# A helical minibinder against a DUF4142 domain

The starting design was a 63-residue minibinder that laid two helices against a largely helical target, a DUF4142 domain-containing protein from a Chitinophagaceae bacterium.

Target sequence: MKKIVLICTLAILSLNSFSQTCEEREEKLLATIGGVSGTMLYNTYVLIDVAKDAFVKKIYETEKVTQLMNSQKGMFDFLIKSFEDNLKEKVFSKENDKNFIESIAESIKGLKNQAVLLLKITEDNSASNTEAYTKQKEKNWTAISTLLGIAEE

Starting binder: DKKKKKKKKKKKLLLEILIFFLHNPIQLIKIYNPSNSDETKFAKIQIKIVKKLKKELEDLYKE

Predicted structure:
């Protein structure tokens, strides 16, 4: 009798551990994606800013910059749509997971605006358009450097 | 059911994020000299990390 109860108890605990193990794997995976997200968004930030410098230095023509930025905008629009649909449907129930997805979505929206402002510079290289681009770039750097853990206090 | 549909949508979004992260290091390689710059070497390491994360995500959500 006691051996049967012990065996059943261990089996029940194993089921709970198996369930917790799957959830723990998901949490670890999301935390890892979060930890690298700052670096990956930095790559996008660099891509846009290098294209801006190349345009200003007349290394890239308008057509080249437009091709690069329209490709980036297409991917940003696709991701933003997916984020909005997932948030609207409450796909992520944990507050930490929701905050993570929102942070990535807001960063991508900022990078999209940086790309759009670069396109405006290629249409009209005015001081006003350059200032707007620089302000958005600085906002994006603040967000990304915070994710990277190198934000200046 | 409702829980199963949300799990599939979560998987899809995370895969789309990882594919986006994978694409951007490839674009940086095209801009920099692919053989000789530290940024190119760093981008190649990032590609390996993202591919591993993608595989782990696919494996986790096969269940």
């Amino acid at each position: 009798m006691k051996k049967i109860v012990l065996i059943c108890t261990l089996a029940i605990l194993s089921l709970n551990s198996f369930s917790q193990t799957c959830e723990e794997r998901e949490e670890k995976l999301l935390a890892t994606i979060g930890g690298v997200s700052g670096t990956m968004l930095y790559n996008t930030y660099v891509l846009i800013d290098v294209a801006k410098d190349a345009f200003v230095k007349k290394i890239y023509e308008t057509e080249k910059v437009t091709q690069l930025m329209n490709s980036q905008k297409g991917m940003f629009d696709f991701l933003i749509k997916s984020f909005e649909d997932n948030l609207k449907e409450k796909v992520f129930s944990k507050e930490n997971d929701k905050n993570f997805i929102e942070s990535i979505a807001e960063s991508i929206k900022g990078l999209k605006n940086q790309a759009v402002l670069l396109l405006k510079i290629t249409e009209d290289n005015s001081a006003s358009n350059t200032e707007a681009y620089t302000k958005q770039k600085e906002k994006n750097w603040t967000a990304i450097s915070t994710l990277l853990g190198i934000a200046e206090e | 059911d409702k829980k199963k549909k949300k799990k599939k949508k979560k998987k899809k979004l995370l895969l789309e994020i990882l594919i986006f992260f994978l694409h951007n290091p490839i674009q940086l390689i095209k801009i920099y000299n692919p053989s000789n710059s530290d940024e190119t070497k760093f981008a190649k390491i990032q590609i390996k990390i993202v591919k591993k994360l993608k595989k782990e995500l696919e494996d986790l959500y096969k269940e």

Every structure and binding effect described here was computed, not measured.

Binder helix 1 presented Leu13, Leu14, Ile17, Phe20 and Phe21 to a mostly nonpolar target surface that included Leu30, Met40, Leu79 and Phe83. Its Lys9 and Lys10 formed salt bridges with the target's Glu89 and Glu26. Helix 2 ran alongside, over the target's Met40, Thr32 and Leu29. Each design was compared with the baseline, the best design up to that point.

## Helix 1 and its neighbours on helix 2

The outcome of K10R+L57A was a predicted gain in binding, and this design became the baseline. Arg10 kept the lysine's salt bridge to the target's Glu26 and added a hydrogen bond to the backbone of target Val91, while Ala57 gave up most of the leucine's contact with target Leu29. Arginine's broad guanidinium group can serve several acceptors, a plausible benefit, although neither mutation was tested alone.

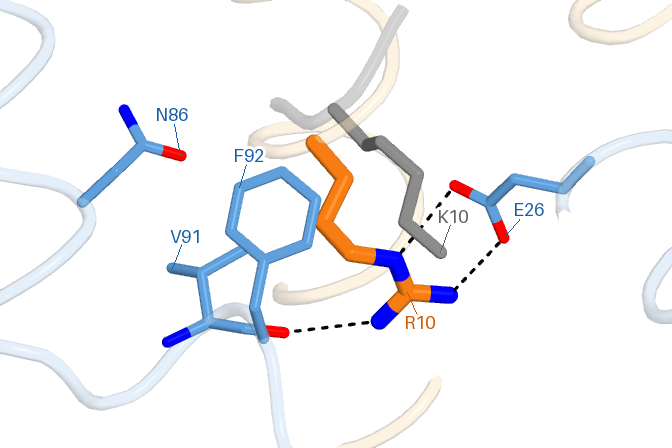
K10R beside Glu26, Val91 and Phe92, with the old side chain gray, the new one orange and target residues blue. Here and below, any dashes link polar atoms that lie close in one sampled model; the text follows the consensus of the predictions, so the two can differ.

With F21Y+N24E, the modelled hold on the target was far looser, and no reliable placement emerged. Phe21 had rested on the target's Ser37 and Met40, and Asn24 had hydrogen-bonded to its Thr44 and Gln72. Burying a new hydroxyl or charge could have been costly.

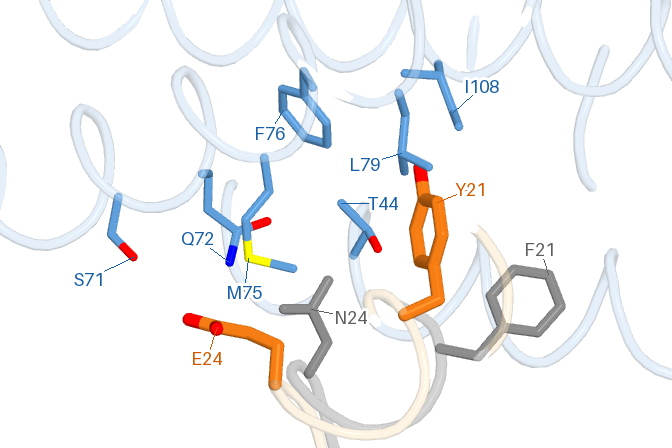
F21Y+N24E overlaid on the earlier pose, near target Thr44, Gln72 and Met75.

Predicted engagement fell sharply with F21H+E56Q, leaving the binder's position uncertain. Histidine offered the target's Met40 a more polar ring, and glutamine removed the charge that had paired with target Arg25. Either might have mattered.

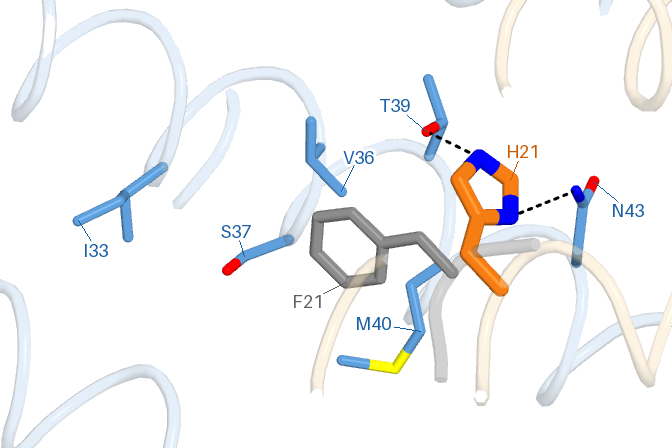
F21H near target Ser37, Thr39 and Met40.

L14N+F42Y+D59A brought a large predicted loss of binding and no dependable pose. Leu14 had touched the target's Ile33 and Phe42 its Ile4 and Val5, whereas Asp59 only grazed its Arg25. Making two nonpolar contacts more polar was a possible cause.

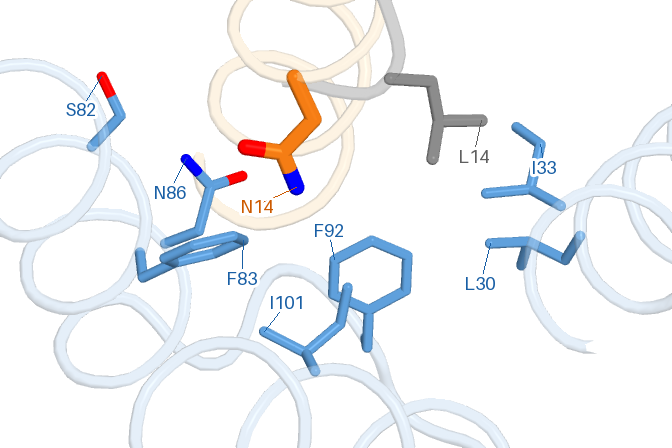
L14N overlaid on the earlier pose, near target Leu30, Ile33 and Phe83.

After I17V+F42I+V50T, the computed grip was much weaker, with no settled arrangement. Ile17 had met the target's Phe83, Phe42 its Ile4 and Val5, and Val50 its Met40. Each mutation reduced nonpolar surface, which may have left the interface underfilled.

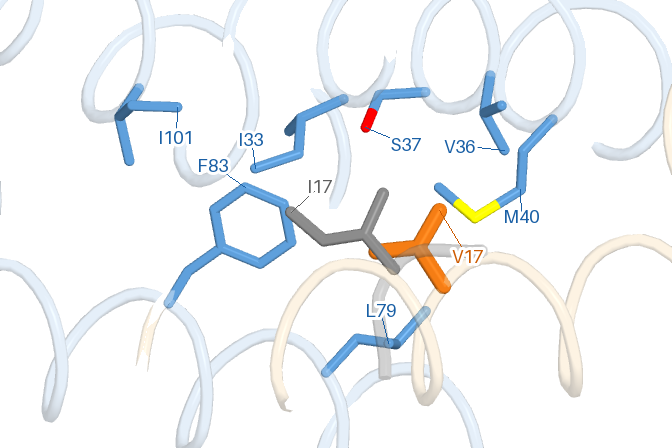
I17V near target Ile33, Leu79 and Phe83.

R10K+F21L reduced predicted engagement, and the binder shifted. Lys10 retained the salt bridge to the target's Glu26 but lacked the hydrogen bond to its Val91 backbone. Leu21 touched target Thr39 and Met40 instead of Ser37 and Met40, and binder Leu18 lost target Ile33.

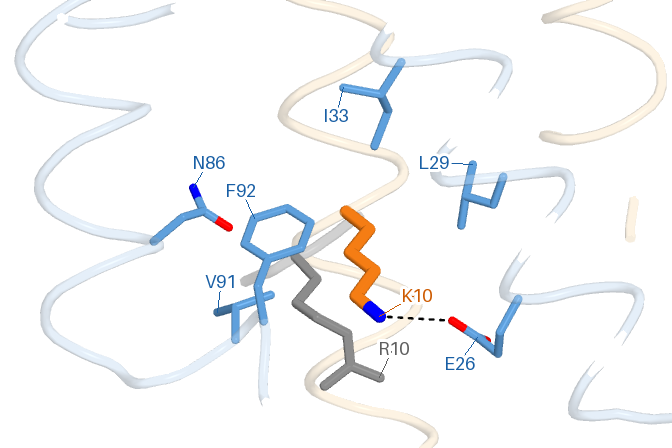
R10K beside target Glu26, Val91 and Phe92.

The outcome of L14Y+L53F was a steep drop in predicted binding, without a credible pose. Leu14 had lain against the target's Ile33, and Leu53 against its Ile12 and Thr32. Rigid aromatic rings may have fitted poorly in spaces that accommodated leucine.

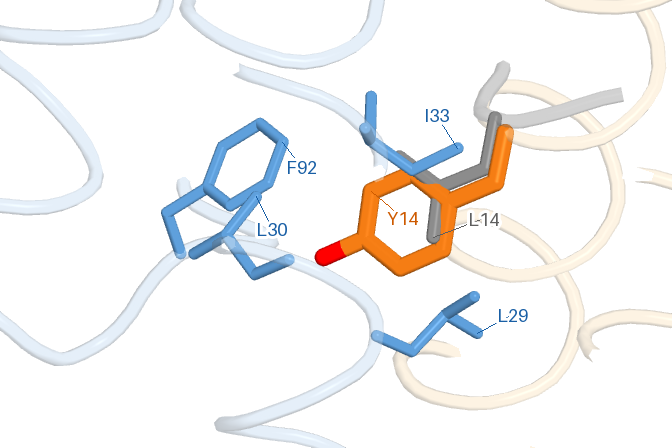
L14Y near target Leu29, Leu30 and Ile33.

## The C-terminal part of helix 1 and nearby positions

N24A tightened the modelled hold and was carried forward. Asn24 had hydrogen-bonded to the target's Thr44 and Gln72, whereas Ala24 simply nestled against its Asn43 and Thr44. Binder Phe20 also reached target Ile108, although Ile31 lost target Leu47. Alanine's small size and helix preference apparently outweighed the hydrogen bonds, which only partly repay the cost of stripping water from an amide.

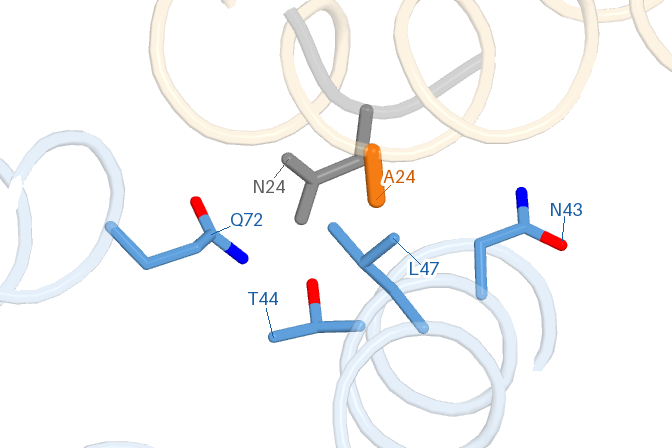
N24A beside target Asn43, Thr44, Leu47 and Gln72.

Predicted engagement was greatly reduced by H23F, and the binder could not be placed with confidence. His23 had leaned on the target's Met75 and hydrogen-bonded to its Ser71 and Gln72. Phenylalanine cannot make those bonds, suggesting that this site needed the ring's polarity.

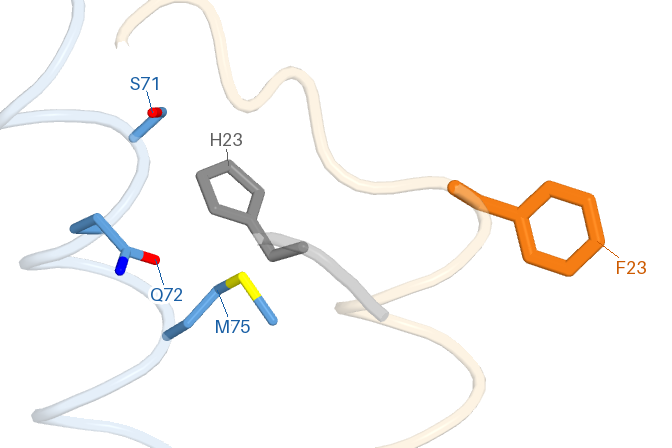
H23F overlaid on the earlier pose, near target Ser71, Gln72 and Met75.

L14N+V50A gave a large loss of computed binding and no trustworthy pose. Leu14 had covered the target's Leu30 and Ile33, and Val50 its Met40. An amide and a lone methyl group were probably poor substitutes on these greasy surfaces.

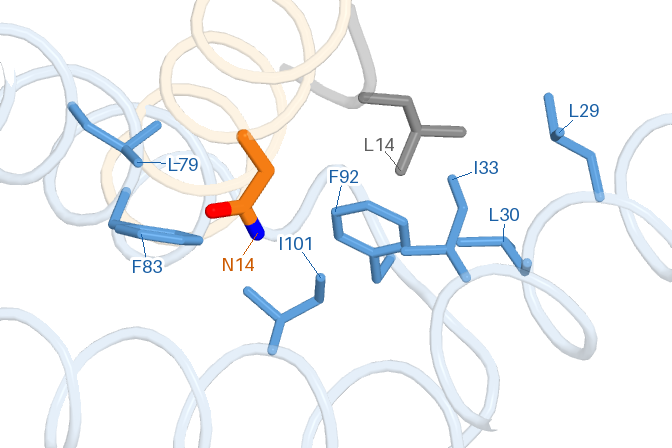
L14N overlaid on the earlier pose, near target Leu29, Leu30 and Ile33.

With F20V+N36D+A43Y, the predicted hold was tighter, giving a new baseline. Val20 kept the phenylalanine's contacts with the target's Met75, Phe76 and Leu79, losing only Ile108. Tyr43 reached target Asn43, which alanine had not, while binder loop position 36 had no lasting contact in either form. Binder Ile17 gained target Leu79 and Ala24 gained target Leu47, perhaps reflecting closer seating, but the credit could not be divided.

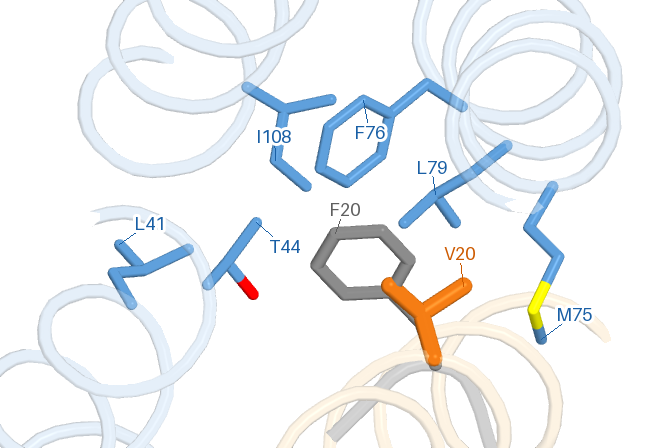
F20V near target Met75, Phe76, Leu79 and Ile108.

## Around the target's Met40 and Leu30

K7M+F21L left predicted engagement far below the baseline. Leu21 kept the target's Met40 and Leu41 but lost its Ser37, and binder Leu13 lost target Ile101. Position 7 merely brushed the target before and after, making the missing ring the likelier, though unproven, cause.

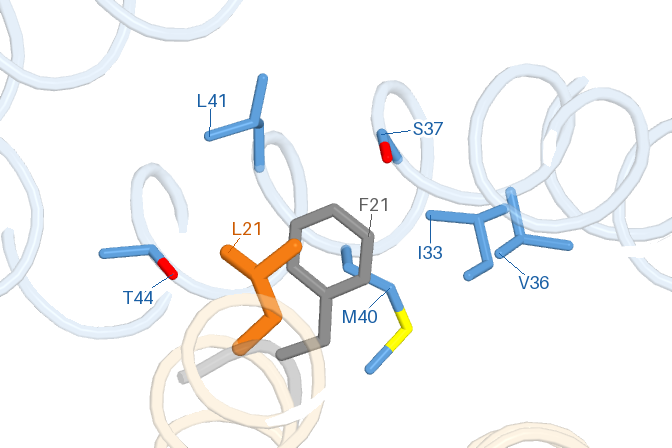
F21L near target Ser37, Met40 and Leu41.

The outcome of F21L+H23F+K52E was a major predicted loss of binding. Leu21 no longer reached the target's Leu41, and Glu52 lost the lysine's contact with target Leu15 and hydrogen bond to target Asn16. Phe23 spread from target Met75 onto Leu47, Ser71 and Gln72, but that wider contact did not rescue the design.

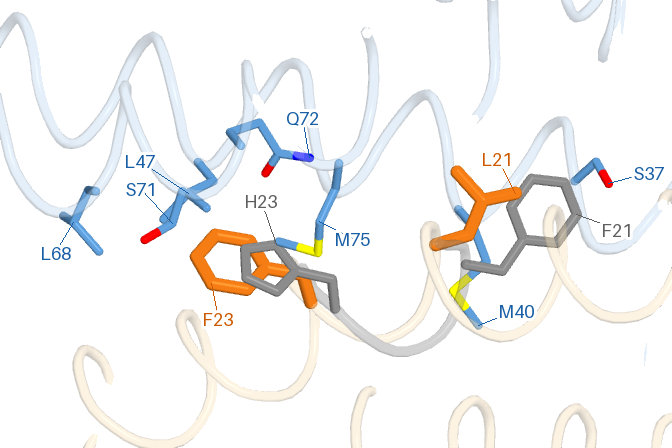
F21L+H23F near target Met40, Ser71, Gln72 and Met75.

Q46T alone made the modelled hold far looser and the pose indeterminate. Gln46 had lain across the target's Met40 while hydrogen-bonding to its Asn43. Threonine, short and branched, probably lacked the reach to do both.

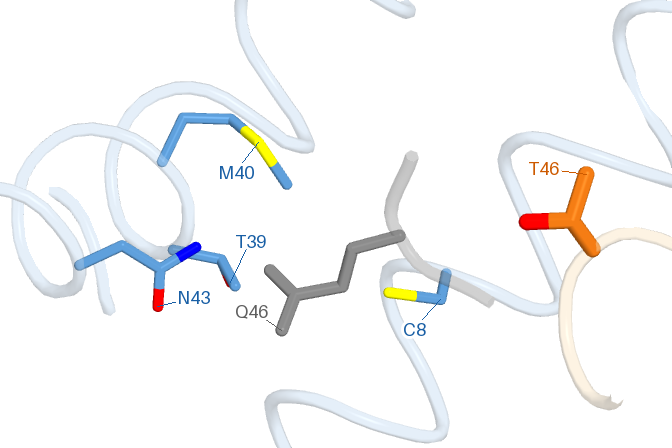
Q46T overlaid on the earlier pose, near target Thr39, Met40 and Asn43.

Computed engagement dropped steeply with L14Q+E56K, again without a reliable pose. Glutamine put a polar group where Leu14 had met the target's Leu30. Lysine reversed the charge of Glu56, which had touched target Phe18 and paired with target Arg25, so repulsion may have contributed.

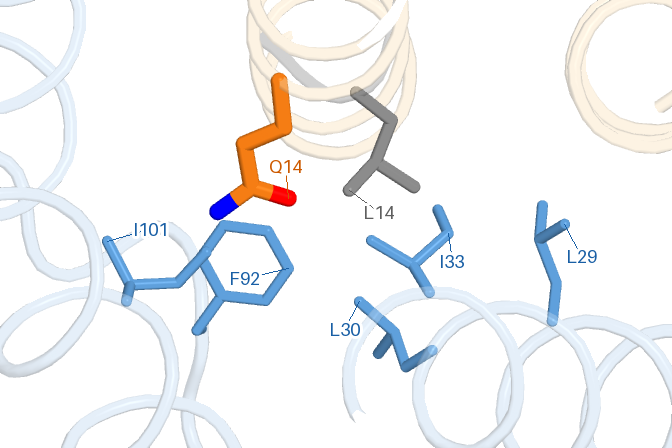
L14Q overlaid on the earlier pose, near target Leu29, Leu30 and Ile33.

## The margins of the interface

F42M+Y61L produced a predicted gain in binding and became the baseline. Phe42 had touched the target's Ile4, and in the preceding baseline Tyr61 had hydrogen-bonded to its Glu26; neither replacement kept a persistent contact. Binder Glu63, however, gained contact with target Cys22 and a salt bridge to target Arg25. The benefit may therefore have been indirect.

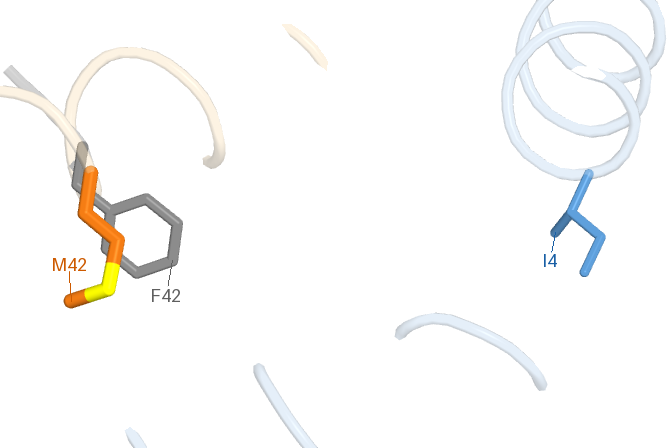
F42M near target Ile4.

With P34L, the predicted hold was much looser and the binder shifted. Neither residue at this loop position touched the target consistently, yet Lys7 lost its salt bridge to target Glu23 and Ile17 lost target Leu79. Local contacts did not explain this; proline may have constrained the loop between the helices.

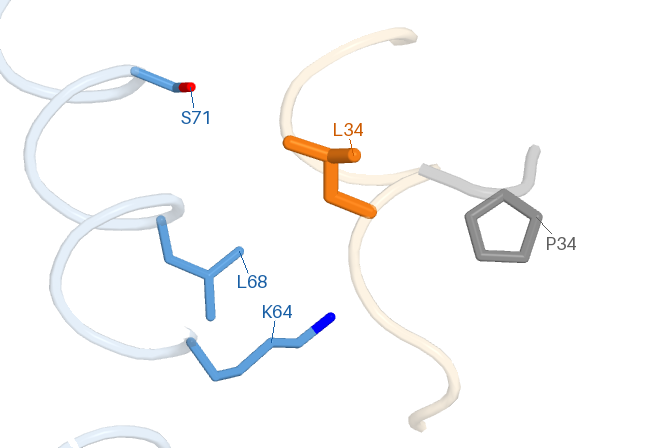
P34L near target Lys64, Leu68 and Ser71, with the old binder overlaid on the new pose.

F21L+P25A greatly reduced predicted engagement and produced a different pose. Leu21 met the target's Ile33 and Phe83 instead of its Ser37 and Met40, while position 25 made only glancing contact in either form. Losing the ring or the proline's backbone constraint could have moved the helix.

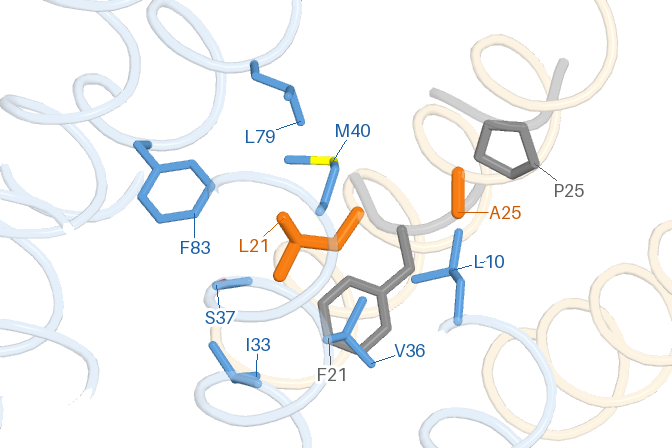
F21L+P25A near target Ile33, Ser37, Met40 and Phe83, with the old binder overlaid on the new pose.

## What the target's surface asks of a binder

The best design carried K10R+F20V+N24A+N36D+F42M+A43Y+L57A+Y61L. It was predicted to bind far better than the start, with a confidently modelled interface.

Final binder: DKKKKKKKKRKKLLLEILIVFLHAPIQLIKIYNPSDSDETKMYKIQIKIVKKLKKEAEDLLKE

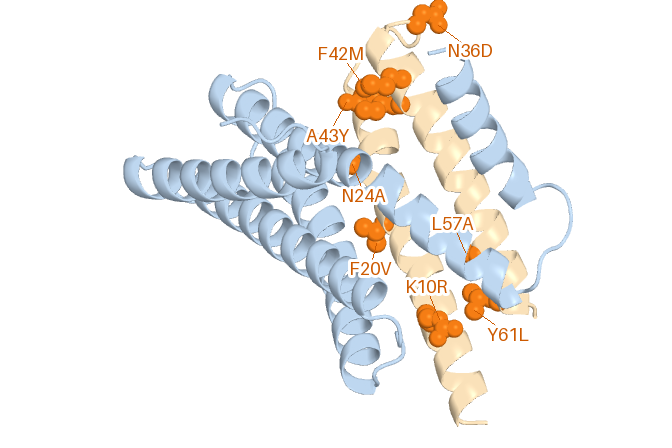
The final complex, with the target pale blue, the binder pale orange and side chains that differ from the start as orange spheres.

The predictions favored a nonpolar face on binder helix 1: Leu13 and Ile17 against the target's Phe83, Leu14 against its Leu30 and Ile33, and Phe21 against its Ser37 and Met40. Every design replacing Leu14 or Phe21 fared worse, although each carried other mutations. Valine sufficed at binder position 20, and alanine was preferred to asparagine at 24. On helix 2, Val50 and Leu53 extended the nonpolar face.

Around this core, the predictions favored polar side chains with matching partners: Arg10 for the target's Glu26 and Val91 backbone, His23 for its Ser71 and Gln72, Gln46 for its Asn43, and Glu56 and Glu63 for its Arg25. The clearest changes to avoid, each tested alone, were making position 23 nonpolar, shortening Gln46 to threonine and replacing the loop's Pro34 with leucine. More tentatively, the predictions argued against polar or aromatic residues at 14, giving up phenylalanine at 21, and placing a positive charge opposite the target's Arg25.